# Recognition of an OmpR/PhoB-type domain by a helical minibinder

The target was an OmpR/PhoB-type domain-containing protein from Actinomycetes, and the sequence used may represent just one domain of it.

Target sequence: MEDYVTKPLRITEVLARVQGLLRGRDHERDANTPRYGDLVLDDTTCCATRGIRPLDLTPAEYRLLRHLLANAGRVLSKEQISRLVWGEFRAGQAIEKLVERLRNKVHEEGPELIHTRRGFGYWLGHQE

The site spanned helices, loops and a short stretch of strand, taking in target residues Thr45 to Cys47, most of Asp56 to Arg63, and several positions from Trp86 to Arg101. The binder was an 85-residue miniprotein.

Starting sequence: SLSRRELFEIYEALDNILVMAYEIENEEDFNRLLSRLYEARRRYPDRVIVRELVAYAERSKRNGIDLKALRKEFARYIDGFPRRQ

Computed backbone of the complex, before any changes:
Amino acid sequence: MEDYVTKPLRITEVLARVQGLLRGRDHERDANTPRYGDLVLDDTTCCATRGIRPLDLTPAEYRLLRHLLANAGRVLSKEQISRLVWGEFRAGQAIEKLVERLRNKVHEEGPELIHTRRGFGYWLGHQE
Amino acid sequence: SLSRRELFEIYEALDNILVMAYEIENEEDFNRLLSRLYEARRRYPDRVIVRELVAYAERSKRNGIDLKALRKEFARYIDGFPRRQ
Repeated sequence: MEDYVTKPLRITEVLARVQGLLRGRDHERDANTPRYGDLVLDDTTCCATRGIRPLDLTPAEYRLLRHLLANAGRVLSKEQISRLVWGEFRAGQAIEKLVERLRNKVHEEGPELIHTRRGFGYWLGHQE
Repeated sequence: SLSRRELFEIYEALDNILVMAYEIENEEDFNRLLSRLYEARRRYPDRVIVRELVAYAERSKRNGIDLKALRKEFARYIDGFPRRQ
């Protein structure tokens, strides 16, 4: 039946179906093909591109990018990132390393999009 | 001949193991990481990356654990996804 126990904890399912009716204001950005400028994600395949360049992200890198993008312009703390990416608290060094790996792939070409706010966390956006 | 989904699952397991490497505070934590590597080897016995990470972790245990080197090597192996295969 439609009330199965596996409520969508998976990001790909959460973004697509039942929430089409309402976006809780602007909390829930568009789900299936999130984008920011030339950065395009596809939640169905968990693939990301920047322009024509594939980013070759691991699952954790994809999840981090996805949540930074969903919160573009807002700083996410390491604690927030830990919960969003792994569903639990993880060591800050692991989060720093994950951000570094993602940053290297996203910034290989093009302007920087992933920024650090010292003491507060990380954010995705254009620098002004 | 792994599908993209299977590659994702392997690298998701390896990403988790890398996170565990940054959480090691004692020998029990290291043994938990090694146990997860053995689980990955059981699930993907023919994957070179898994065998190499197991071998490296076992050498580290025998020779004295250098966490900085361990984290660096695990990250190096994982950075090749998915362009390696």

Each variant was made from the best design so far, called the incumbent. All structures and effects on binding came from computation, not experiment.

Variant 1. E12S+Y22N put small polar side chains at two positions in the binder's first helix. Their earlier contacts were unknown, because the starting design could not be placed reliably on the target. The variant ranked lower. Its placement was also uncertain, so no contact explained the decline.

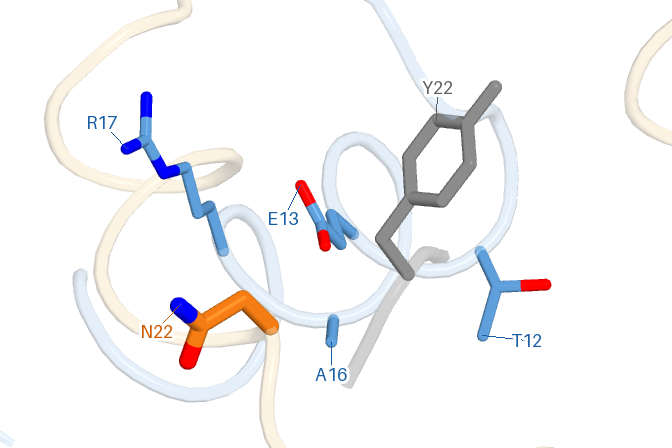
Y22N near target Thr12, Glu13, Ala16 and Arg17, with the old side chain gray, the new one orange and target residues blue. Dashes in these pictures mark polar contacts in a single prediction; a bond that most other predictions lack is treated as absent in the text.

Variant 2. E12R+N16L+F81Y reversed a charge and replaced an amide in helix 1, and added a hydroxyl to a loop residue, all at positions without known partners. It came out behind the starting design in the prediction. No dependable binding mode emerged, and the three effects could not be separated.

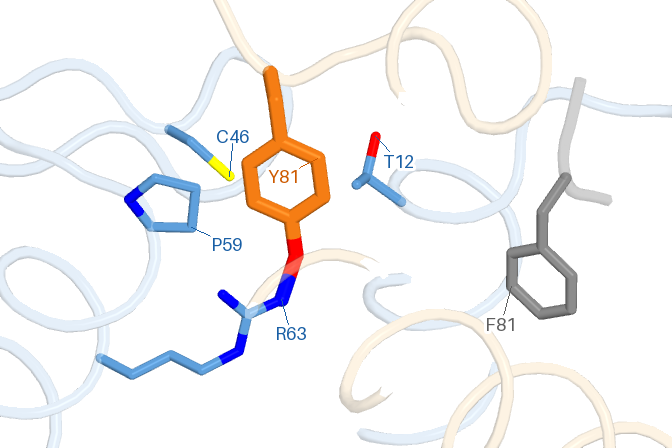
F81Y with target Thr12, Cys46, Pro59 and Arg63.

Variant 3. E12S+V19L removed an acid and enlarged a hydrophobic side chain in helix 1, whose contacts were still undefined. The ranking was essentially unchanged. The binder's position stayed unresolved, and the starting design remained the incumbent.

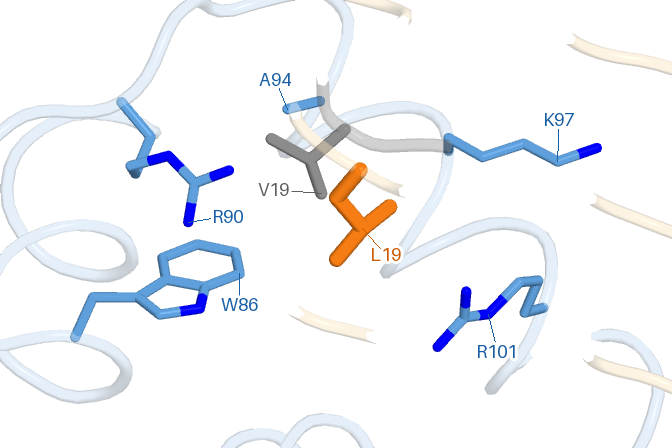
V19L with target Trp86, Arg90, Ala94, Lys97 and Arg101.

Variant 4. N16E exchanged binder Asn16, which had no assignable partner, for a longer, acidic residue. This variant ranked higher and became the incumbent. The complex now had a credible arrangement, with helix 1 lying across the site and Glu16 forming a salt bridge to target Arg90. That charge pair, unavailable to a neutral amide, probably helped fix the helix in place.

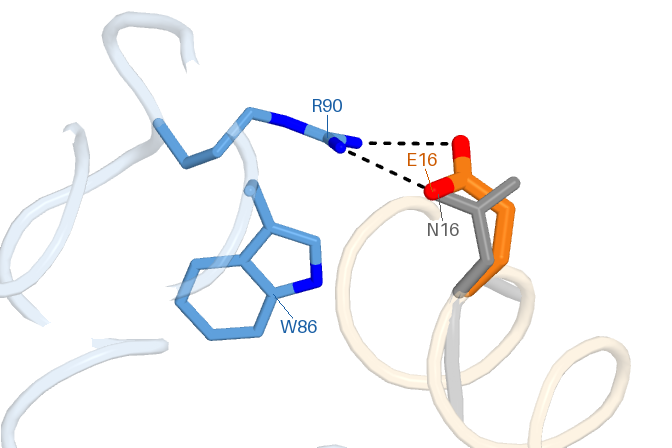
N16E beside target Trp86 and Arg90.

Variant 5. R4W+Y11K+E23D spanned helix 1. Binder Arg4 had grazed target Thr45, Cys46 and Cys47, and binder Tyr11 had rested on target Pro59. Binder Glu23 had made a salt bridge to target Arg90 and a hydrogen bond to the backbone of Ala91. The prediction put this variant far behind, and it no longer docked convincingly. A charge against the proline or a shortened acid could have been responsible, as could the bulky tryptophan.

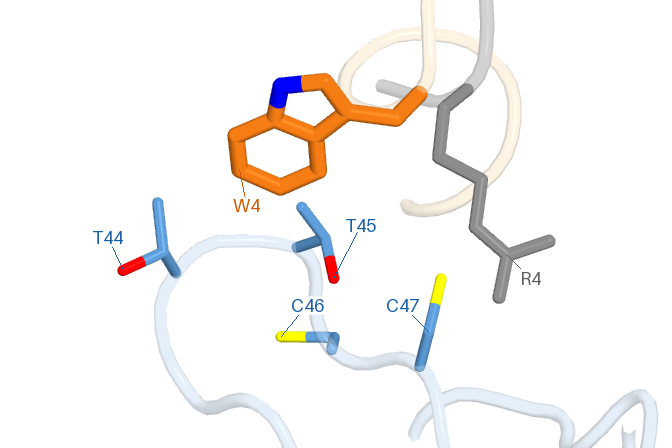
R4W with target Thr44, Thr45, Cys46 and Cys47.

Variant 6. F8R+E23D+P82A again shortened the acid paired with target Arg90. It also replaced binder Phe8, which lay against target Cys46 and Pro59, and binder Pro82, a loop residue with no persistent contact. The variant ranked far lower and lost its defined placement. Arginine plausibly suited the nonpolar patch poorly. E23D had now appeared in two large losses, though never alone.

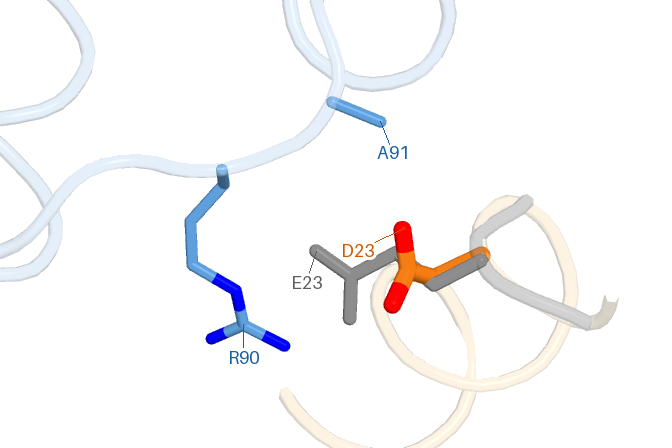
E23D beside target Arg90 and Ala91.

Variant 7. F8W enlarged the binder ring that met target Cys46 and Pro59. It came out far ahead in the prediction and was carried forward with N16E. Trp8 kept both contacts and also reached target Thr58 and Tyr62, while binder Leu18 lost touch with target Arg101. The broader indole probably covered this largely nonpolar patch more fully than a phenyl ring could.

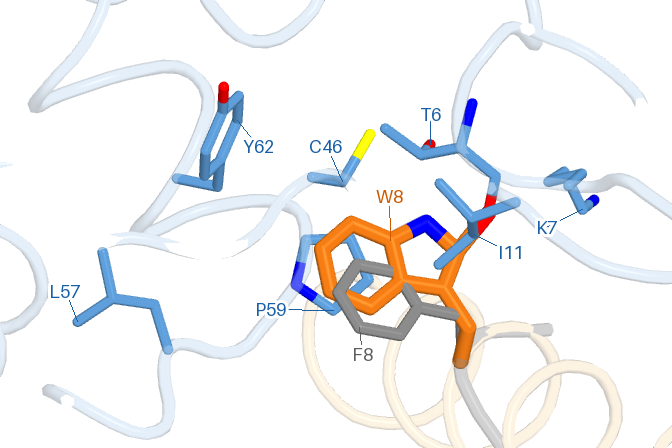
F8W among target residues including Cys46, Leu57, Pro59 and Tyr62.

Variant 8. R5W+V19D+E23Y altered three helix 1 residues. Binder Arg5 had no regular partner, Val19 nestled against target Trp86, Arg90 and Ala94, and binder Glu23 engaged target Arg90 and Ala91. The result ranked far lower, with no trustworthy arrangement of the complex. Aspartate would be costly to bury where valine had sat, and tyrosine could not keep the salt bridge, so either might explain the loss.

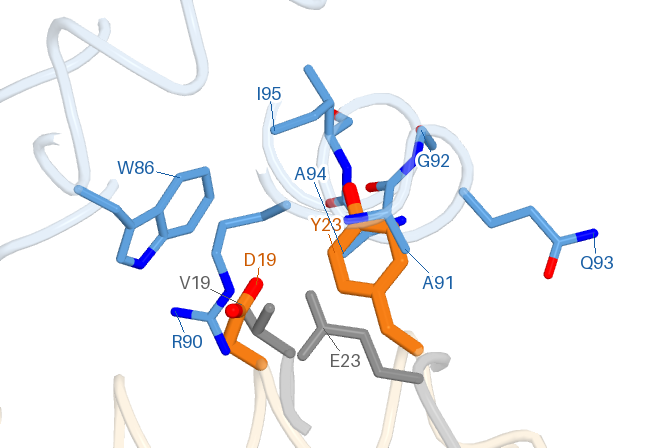
V19D+E23Y with target Trp86 and Arg90 through Ile95.

Variant 9. P82L replaced the binder's loop proline, which in the current incumbent leaned on target Asp56. The variant ranked lower. Leu82 met target Thr58 instead, the binder shifted, and its Asp15 lost a salt bridge to target Arg101. Proline's restricted backbone may have held the tail in a shape compatible with the rest of the interface.

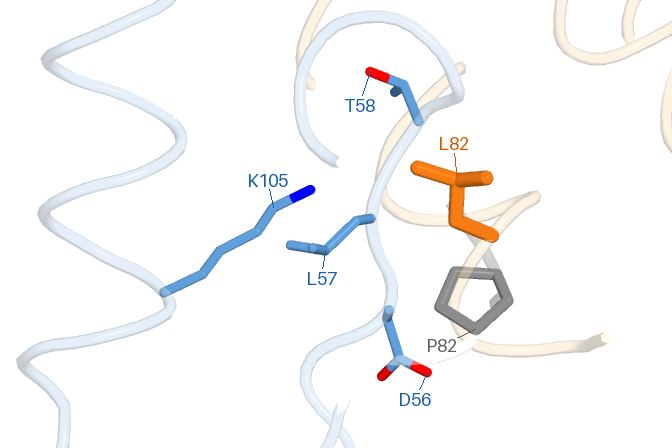
P82L with target Asp56, Leu57, Thr58 and Lys105.

Variant 10. G80A+P82L combined the same change beside target Asp56 with a methyl group at binder Gly80, a helix 4 residue without lasting contacts. This pair came out behind in the prediction. Leu82 stayed on Asp56, but the binder moved. Its Asp15 and Leu18 gained contacts with target Thr58 and Arg101 respectively, and its Asp79 paired with target Lys105. However, binder Trp8 lost target Thr58 and Tyr62, and binder Tyr11 also left Thr58. The lost aromatic packing seemingly outweighed the gains.

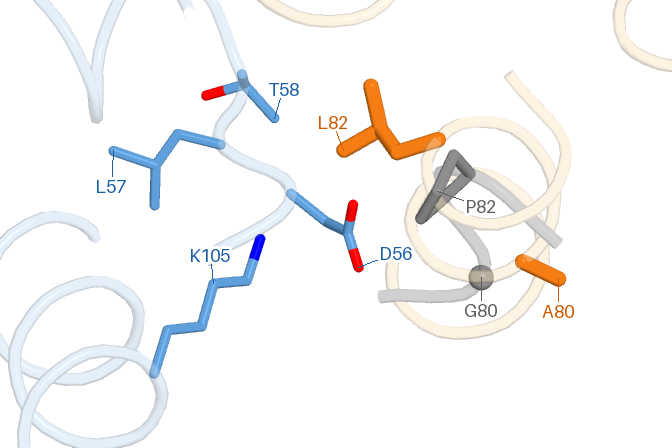
G80A+P82L with target Asp56, Leu57, Thr58 and Lys105.

Variant 11. V54T+P82L again replaced the proline next to target Asp56, and made binder Val54, a helix 3 residue with no stable target contact, more polar. It ranked far lower. Leu82 only brushed target Thr58 and Lys105, and the displaced binder lost both its Trp8 contact with target Tyr62 and its Asp15 bridge to target Arg101. Threonine may also have disturbed the binder's fold, although V54T was not tried alone.

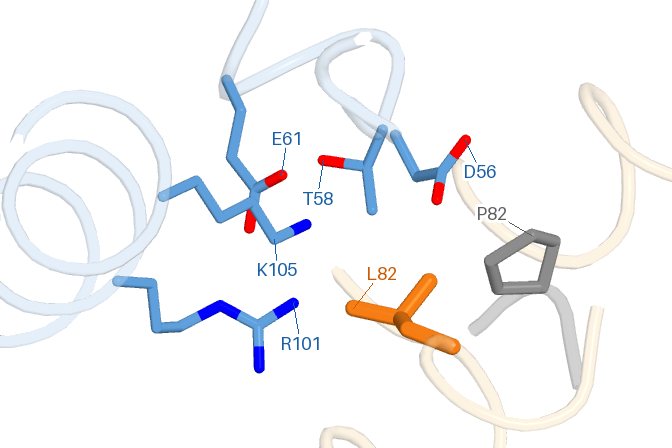
P82L with target Asp56, Thr58, Glu61, Arg101 and Lys105.

Variant 12. R71I put a branched hydrophobic residue in helix 4, where binder Arg71 had made only glancing contact with target Gln93. In the prediction it fell far behind. Ile71 found no consistent partner and the binder shifted, its Arg83 gaining a salt bridge to target Glu108 while its Asp15 lost packing and a backbone hydrogen bond with target Ala60. The arginine's marginal contact did not explain so large an effect.

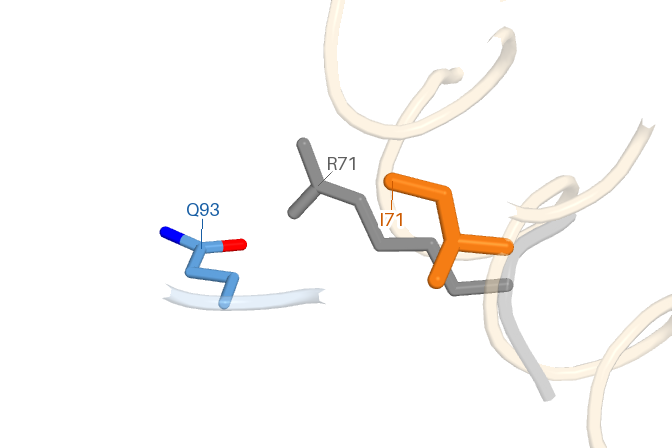
R71I near target Gln93.

Variant 13. Y11L+Y44F replaced two binder tyrosines: Tyr11 lay on target Thr58 and Pro59, whereas binder Tyr44 sat in a loop with no sustained target contact. The variant ranked higher, and both changes entered the incumbent. Leu11 retained the Pro59 contact. Binder Arg4 and Leu18 settled against target Thr45 and Arg101 respectively, and binder Arg83 hydrogen-bonded to the backbone of target Asp56, although binder Asp15 lost its bridge to Arg101. The smaller leucine may have let the helix seat better, but a contribution from Phe44 could not be excluded.

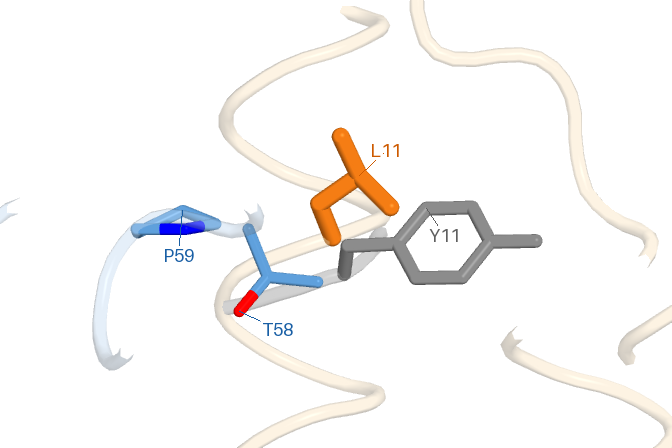
Y11L beside target Thr58 and Pro59.

Variant 14. W8R substituted a flexible cation for the binder indole that covered target Cys46, Thr58, Pro59 and Tyr62. It ranked far lower, and the binder could no longer be positioned with confidence. This single change supported the inference from variants 6 and 7 that the patch favored a broad aromatic surface, which a long charged side chain could not supply.

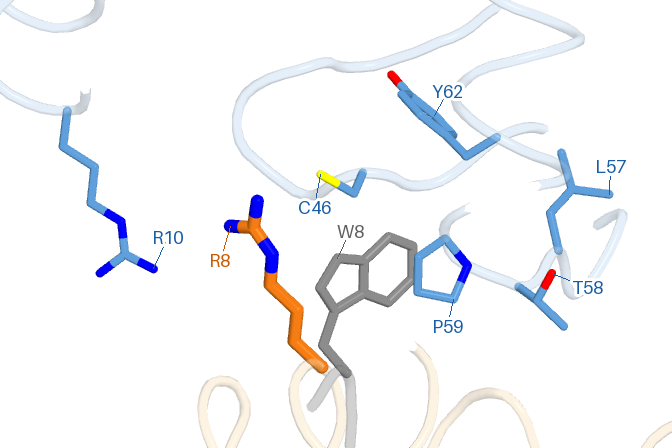
W8R among target residues including Cys46, Thr58, Pro59 and Tyr62.

Variant 15. L7R+L18E+E39Q added two charges to helix 1 and removed one from helix 2. Binder Leu18 had lain against target Arg101, while binder Leu7 and Glu39 had no regular partners. The variant came out ahead in the prediction and became the incumbent. Binder Arg7 formed a salt bridge with target Asp56, and binder Glu18 formed another with target Arg101, which also gained a contact from binder Ile78. Binder Arg83 gave up its hydrogen bond to Asp56 but no longer sat close to the like charges of target Arg101 and Lys105. Since Gln39 stayed off the interface, better charge matching was the likely cause, though no change was isolated.

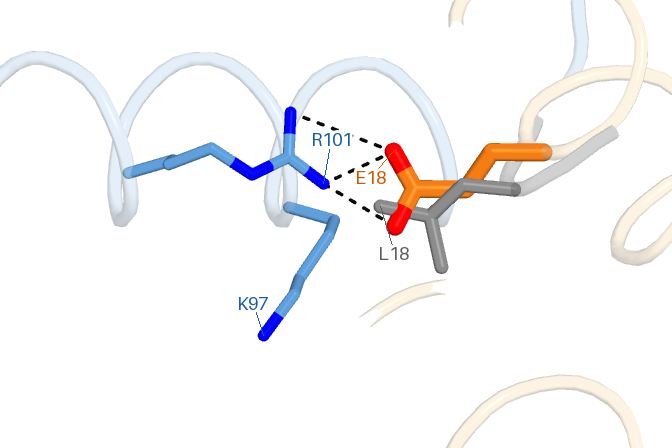
L18E beside target Lys97 and Arg101.

Variant 16. R7E+E12M+R36M reversed the binder charge paired with target Asp56 and introduced two methionines. Binder Glu12 had touched target Pro59 and bridged to Arg63, while binder Arg36, in helix 2, had no persistent contact. The variant ranked far lower. In the shifted complex, binder Glu7 had no partner and binder Arg83 left Asp56. Met12 met target Leu15, Val18, Gln19 and Pro59, and Met36 met target Leu9 and Ile11. Binder Gln39 also hydrogen-bonded to the Leu9 backbone, and binder Asp79 paired with target Lys97. These additions apparently could not make up for the broken salt bridges.

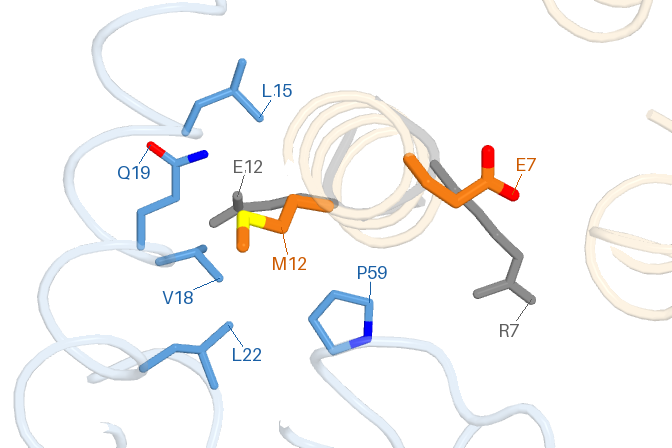
R7E+E12M with target Leu15, Val18, Gln19, Leu22 and Pro59.

The best design overall was variant 15, which carried L7R+F8W+Y11L+N16E+L18E+E39Q+Y44F. It ranked far higher than the starting design, and its interface was predicted with confidence.

Final sequence: SLSRRERWEILEALDEIEVMAYEIENEEDFNRLLSRLYQARRRFPDRVIVRELVAYAERSKRNGIDLKALRKEFARYIDGFPRRQ

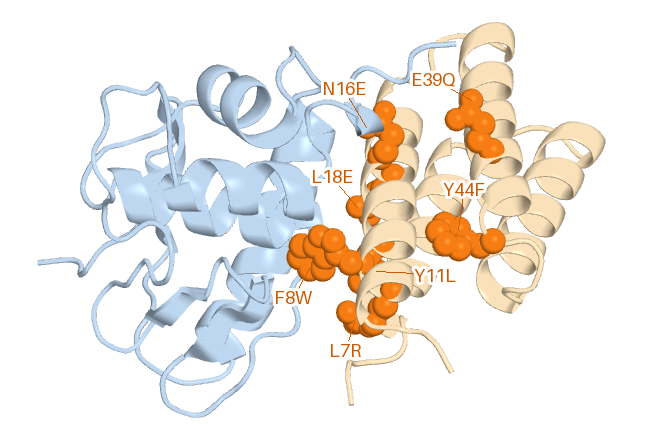
The whole final complex, with the target pale blue, the binder pale orange and side chains that differ from the start as orange spheres.

For this target, the predictions favored an interface carried mainly by helix 1, with two hydrophobic anchors. One was a large aromatic at binder position 8, best tryptophan among those tried, over target Cys46, Thr58, Pro59 and Tyr62, with binder Leu11 alongside. The other was a compact nonpolar residue at position 19 against target Trp86, Arg90 and Ala94, flanked by binder Tyr22 on target Gln93, Ala94 and Lys97.

Around these anchors, the predictions favored complementary charges. Binder acids at positions 16 and 23 faced target Arg90, those at 18 and 79 faced target Arg101, and one at 12 faced target Arg63, while arginine at 7 answered target Asp56. Binder Asp15 added hydrogen bonds to target Thr58 and the Ala60 backbone, as did binder Arg4 to the backbone of target Thr45. Of the retained changes, only F8W and N16E were assessed singly.

The predictions disfavored arginine at binder position 8, leucine in place of Pro82 and isoleucine in place of Arg71. With less certainty, because the changes came in combination, they also disfavored charges at positions 11 and 19, an acid at 7 and replacement of Glu23. Extra contacts brought no predicted benefit when they came with a displaced binder and the loss of established helix 1 interactions.